# A nanobody against Stenotrophomonas Cas2

The target, the CRISPR-associated endonuclease Cas2 from Stenotrophomonas: MALFLVSYDIIEGNSYDAIIDELKRLGAVRTQRSTYFASVTTDSAPGFLQHLKKFVDPEDRLMVIKLTEKPAHTVGLKGTNAWLEEHFG

The starting nanobody: QVQLVESGGGSVQAGGSLRLSCVASGDIFRLDSMGWFRQAPGKEREGVAALFILLGRTYYADSVKGRFTVSLDNAKNTVYLQMNSLKPEDTALYYCAAKEKKPSDYLDPSDYNYWGQGTQVTVSA

In silico complex, binder last:
């Protein structure tokens, strides 16, 4: 399993439903309005991005970064601290 | 397009083991699922084992639970089926299959879009 931060910016008029439903299916935790932490079997950020692209429209923005150290943060959404403690200890 | 190539079939006595391999073209993380299906002569194709790739979650037919294990080697773009405690009723042509989107049923062959050529497994009494 490898750890990722996922950020999306959905163009006005396009749906959020597919990307949110897939992130939920993957057990990802929302840390900011459009930003999730995920733990998945690939260790390739480009590979994970190619999977997630199926759930957004072509004009939507999507970014994936592999986490190699505990991210620093201010206030995160509910579940942020628990996720970080689970995966970084 | 995804190409799938199976290998590892053969003949074995009951109680024996075999490991099947399925190599996928390209990056398997663009796929949602891969699975193993089998067809005995005169029977319909049935699901054996399947894998939700990004979580490593596995699904098994009741007839193979505890005996067969599906696994992923992402470095080799390969899914394996380890078959232990083989029985004559496991004799069949075994197929690897893949789907880019979530299937309705991971073990339903009608949900899968890409198929390998099949590899024969024969288990003698």

The site comprised the target's helical residues E22, R25, L26, G47, F48, Q50, H51 and K54, strand residues S39 and V40, and loop residues M1, T41, T42 and S44. All structures and changes in binding were computed, not measured.

Numbering runs sequentially along each chain, with no antibody scheme. Mutations always refer to the binder, and each design was built on the running best, initially the starting nanobody.

## CDR2 and the neighboring loops

The first design changed F to Y at position 29, L to S at 54 and G to D at 56. F29 had rested on the target's T41 and T42, G56 had grazed T41, and L54 had lain against L26, V40, F48 and H51 while hydrogen bonding through its backbone to T41. The change was predicted to hurt binding badly. No reliable pose emerged; serine may have been too small and polar for that largely hydrophobic patch.

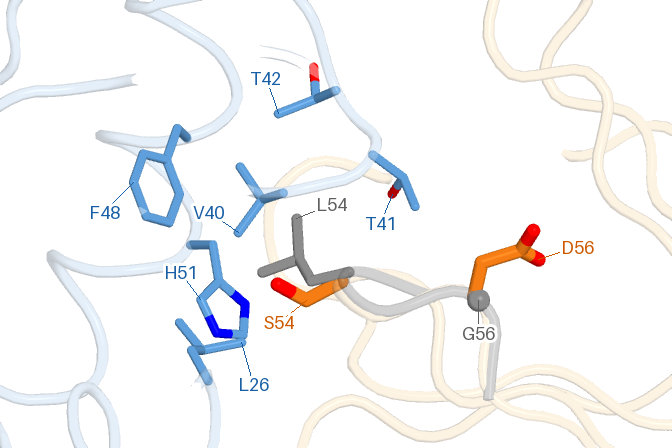
L54S and G56D overlaid on the earlier pose near target L26, T41 and F48, with old side chains gray, new ones orange and target residues blue. Throughout, dashed lines are the polar contacts of just the one model drawn; the text counts only contacts that most of the models share.

Next came I to L at position 53 and L to N at 55. I53's backbone had bonded to the target's T41, and L55 had touched L26. The predicted affinity was compromised, and the pose uncertain. Asparagine plausibly made a poor partner for the target's leucine.

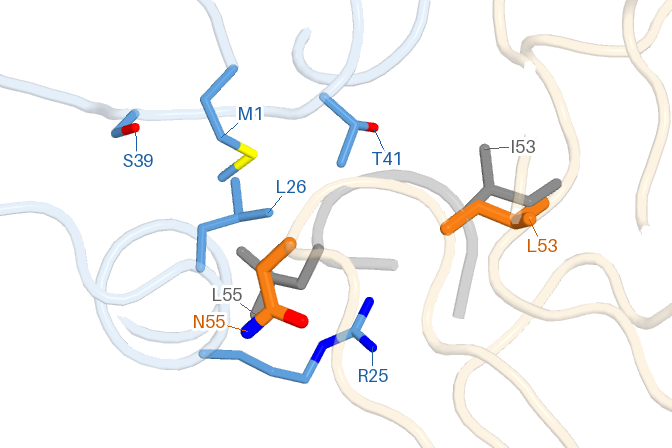
L55N and I53L beside target R25, L26 and T41.

Another design changed F to R at position 52, K to A at 99 and K to L at 102. F52 had covered the target's R25 and L26, K102 had leaned on R25, and K99 had no regular partner. Against the running best, modelled binding was far weaker, with no dependable placement. Arginine at 52 may have traded a nonpolar contact for repulsion from the target's R25.

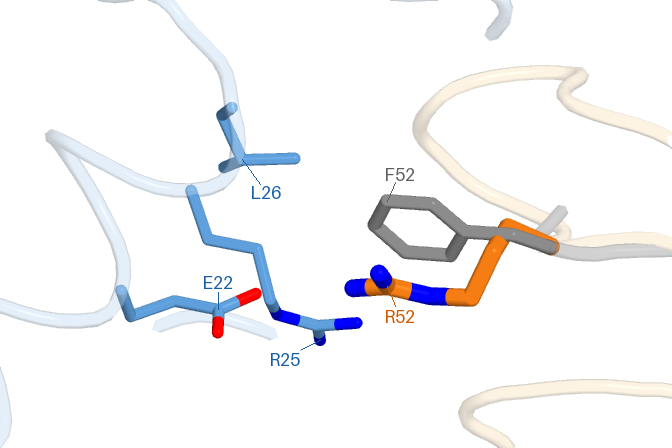
F52R overlaid on the earlier pose near target E22, R25 and L26.

R to E at position 30, I to Y at 53 and L to T at 54 followed. The backbones of R30 and I53 had bonded to the target's K54 and T41, respectively, and L54 had occupied the patch around F48. Under these mutations, predicted affinity moved sharply downward. The pose was unresolved, but a small polar residue at 54 was again a suspect.

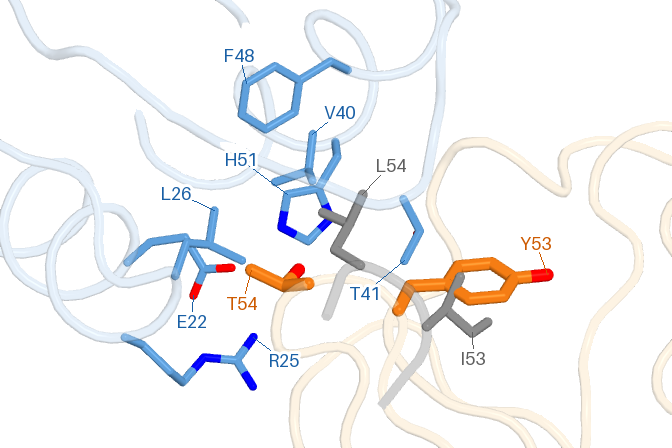
L54T and I53Y overlaid on the earlier pose near target L26, T41 and F48.

The next design changed D to T at position 27, F to Y at 29 and L to W at 55. These had brushed the target's G47, rested on T41 and T42, and touched L26, respectively. With the three in place, computed binding fell steeply. No trustworthy pose showed why, though tryptophan may have been too bulky at 55.

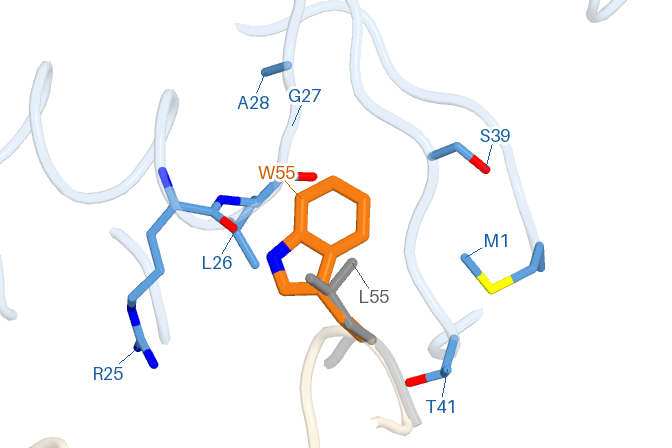
L55W overlaid on the earlier pose near target M1, L26 and S39.

F to L at position 29 came with I to T at 53 and S to G at 110. F29 and I53 had both met the target's T41, and F29 also T42; S110 had no lasting contact. The change was predicted to hurt binding. An uncertain pose left the cause open.

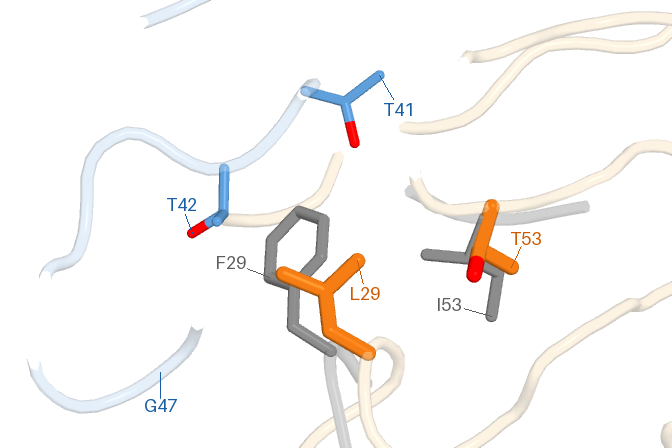
F29L and I53T beside target T41, T42 and G47.

Then came L to N at position 31, which had skimmed the target's H51, and F to E at 52, which had covered R25 and L26. Predicted affinity was severely compromised, with no convincing pose. Glutamate might have paired with the target's R25, but nonpolar coverage perhaps mattered more.

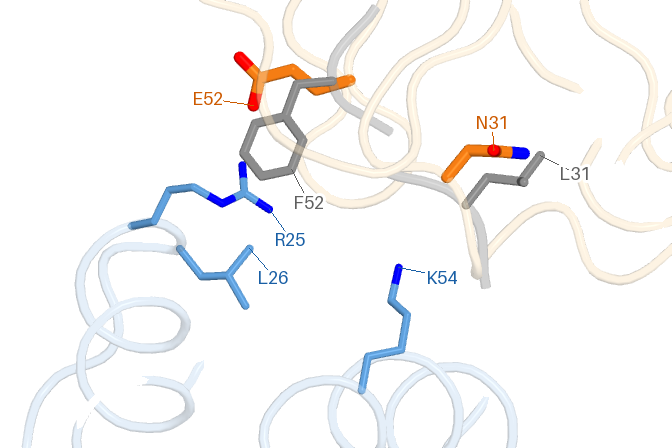
F52E and L31N beside target R25, L26 and K54.

I to L at position 53 returned with L to Y at 54. Both old backbones had bonded to the target's T41, and L54 had contacted L26, V40, F48 and H51. Modelled binding was stronger than for the running best, and both mutations were carried forward. The backbone bonds survived, Y54 lay against the target's T42, F48 and H51, and framework N74 added a close contact with T41. A broad ring probably suited the aromatic F48 and H51, although neither mutation was tested alone.

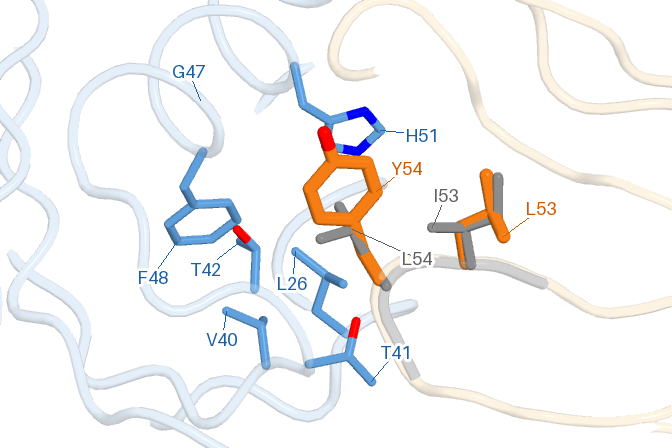
L54Y and I53L beside target T41, T42, F48 and H51.

## The target's G47 to K54 helix and R25

The following design changed F to I at position 29 and R to L at 30. F29 had by then settled against the target's S44, G47 and Q50, while R30's backbone bonded to K54. Under this pair, predicted affinity moved downward. L30 kept its bond, but I29 lost the target's S44, and N74 lost its added contact with T41. Isoleucine probably covered less surface than the ring.

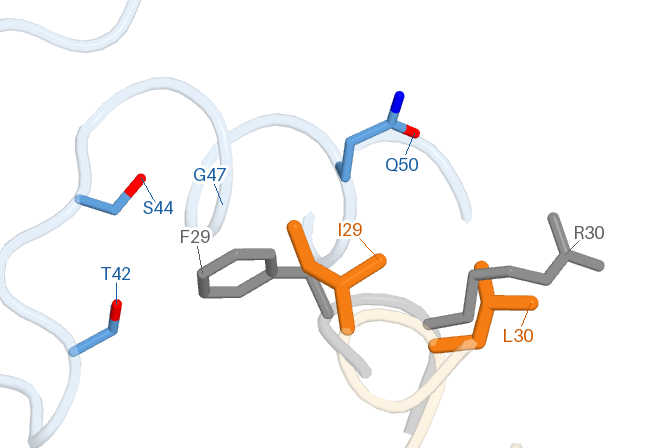
F29I and R30L beside target S44, G47 and Q50.

Y to F at position 54 was combined with K to R at 102. Y54 had contacted the target's T41, T42, F48 and H51; K102 had leaned on the similarly charged R25. With both in place, computed binding fell sharply. The mutations were conservative, and without a reliable pose the loss went unexplained.

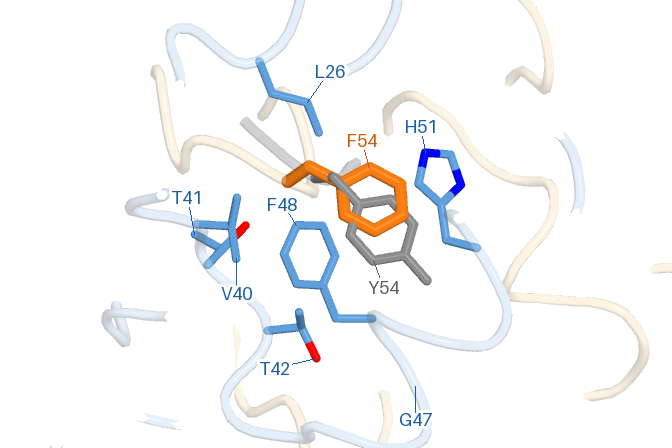
Y54F beside target T42, F48 and H51.

Next were R to S at position 30, K to A at 99 and K to R at 102. R30's backbone had bonded to the target's K54, K99 had no consistent partner, and K102 had rested on R25. The change was predicted to help binding, and all three were carried forward. The contacts stayed the same and offered no explanation. Shedding two positive charges may have eased the approach to a site bearing R25 and K54.

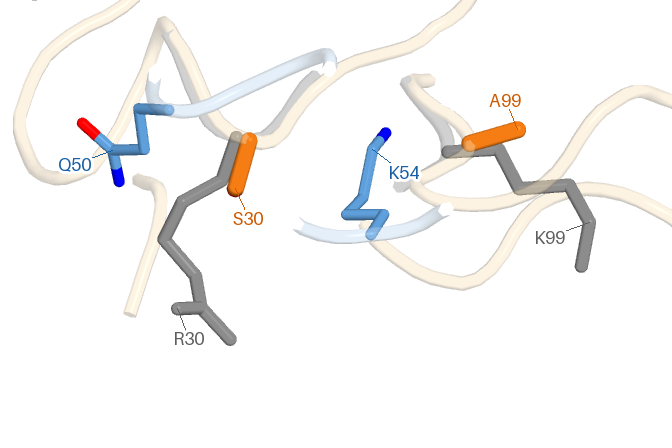
R30S and K99A near target Q50 and K54.

F to S at position 29 and Y to L at 54 removed two rings. F29 had covered the target's S44, G47 and Q50, and Y54 had met T41, T42, F48 and H51. Predicted affinity was compromised. S29 lost the target's S44, while L54 regained L26 and V40 but dropped one bond to T41. Either loss could have contributed.

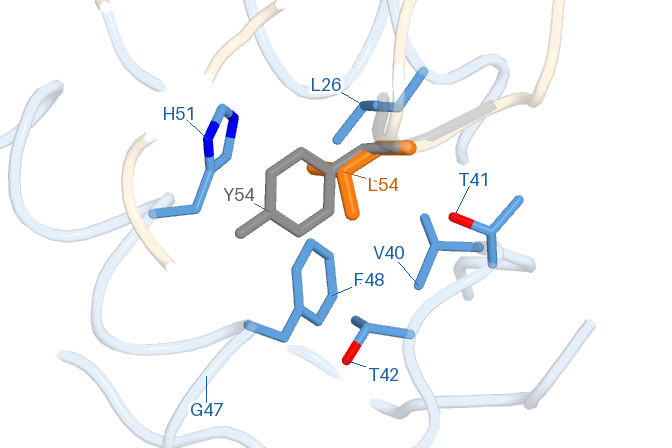
Y54L beside target L26, V40, F48 and H51.

The same residues, with the same contacts, were then changed from F to Y at position 29 and Y to W at 54. Modelled binding was roughly equivalent to the running best, which was retained. Y29 lost the target's S44; W54 dropped one bond to T41 but reached G47 and hydrogen bonded to H51. Gains and losses may have cancelled.

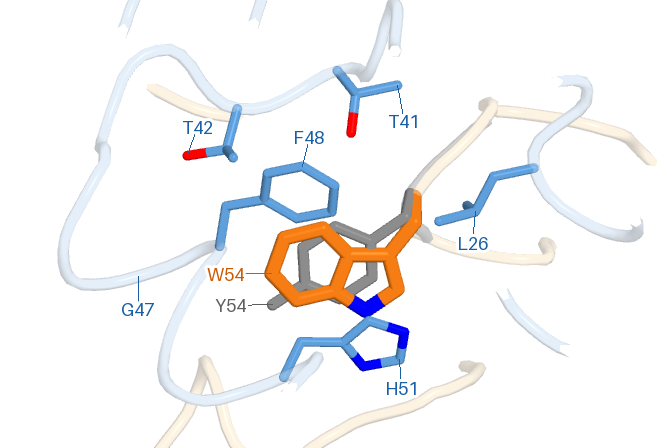
Y54W beside target G47, F48 and H51.

Y to F at position 54 reappeared with R to E at 102. Y54 had occupied the target's F48 and H51 patch, and R102 had lain against R25. Under these mutations, predicted affinity hardly moved, and neither was kept. F54 reproduced tyrosine's contacts, suggesting that the hydroxyl was dispensable here. E102 formed a salt bridge with the target's R25 without evident benefit, perhaps because exposed charges are already well satisfied by water.

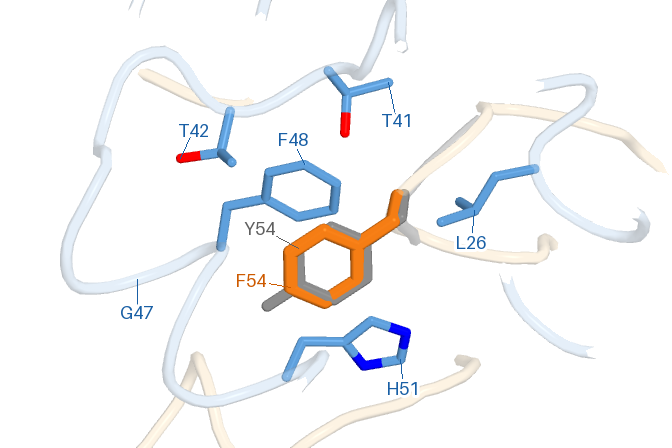
Y54F beside target T41, T42, F48 and H51.

E to F at position 100 came with S to K at 104. E100's backbone had bonded to the target's K54, while S104 had no stable contact. With these in place, computed binding rose, and both were carried forward. F100 kept the bond and also lay against the target's K54; K104 found no regular partner. A ring can cover lysine's hydrocarbon stem, a plausible though unisolated source of the gain.

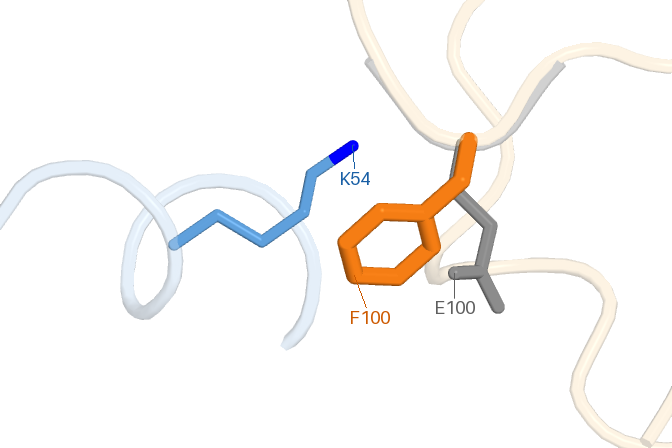
E100F beside target K54.

F to R at position 29 was paired with F to M at 52. F29 had covered the target's S44, G47 and Q50, and F52 had covered R25 and L26. The change was predicted to hurt binding greatly, and no credible pose remained. Flexible chains may have substituted poorly for two flat rings.

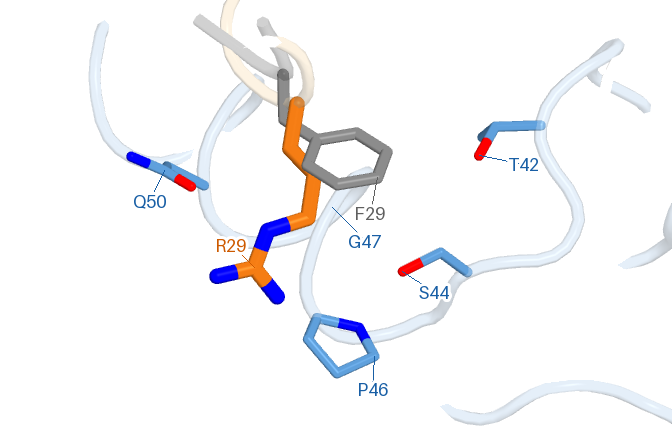
F29R beside target S44, G47 and Q50.

## The whole interface

The best design overall carried R30S, I53L, L54Y, K99A, E100F, K102R and S104K. It had a confidently modelled interface and was predicted to bind far better than the start.

Its sequence: QVQLVESGGGSVQAGGSLRLSCVASGDIFSLDSMGWFRQAPGKEREGVAALFLYLGRTYYADSVKGRFTVSLDNAKNTVYLQMNSLKPEDTALYYCAAAFKRPKDYLDPSDYNYWGQGTQVTVSA

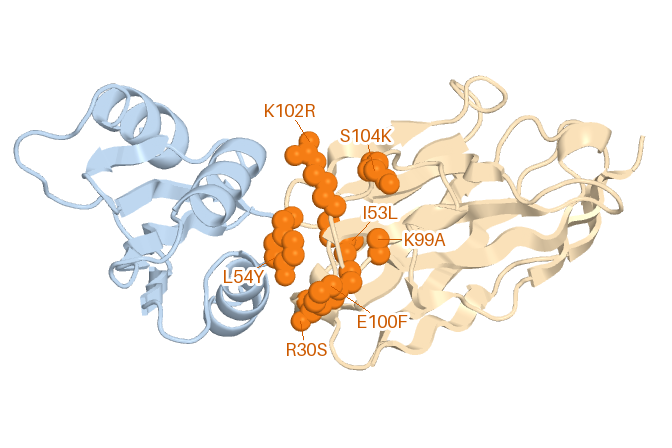
The final complex, with the target pale blue, the binder pale orange and side chains differing from the start as orange spheres.

The predictions favored an aromatic residue at binder position 54 against the target's T42, F48 and H51, with backbone bonds from 53 and 54 to T41. Tyrosine served best, while tryptophan and phenylalanine each appeared in a design that matched the running best. They also favored F29 over the target's G47 and Q50, F52 across R25 and L26, L55 against L26, and F100 along K54. Position 30 bonded through its backbone and needed no long side chain. The binder's D32 and Y106 supplied polar contacts to the target's R25 but were never varied.

The predictions disfavored small polar residues at 54, nonaromatic residues at 29 or 52, and asparagine or tryptophan at 55, and showed no clear reward for a salt bridge from 102. Because every design combined mutations, each preference remained an inference.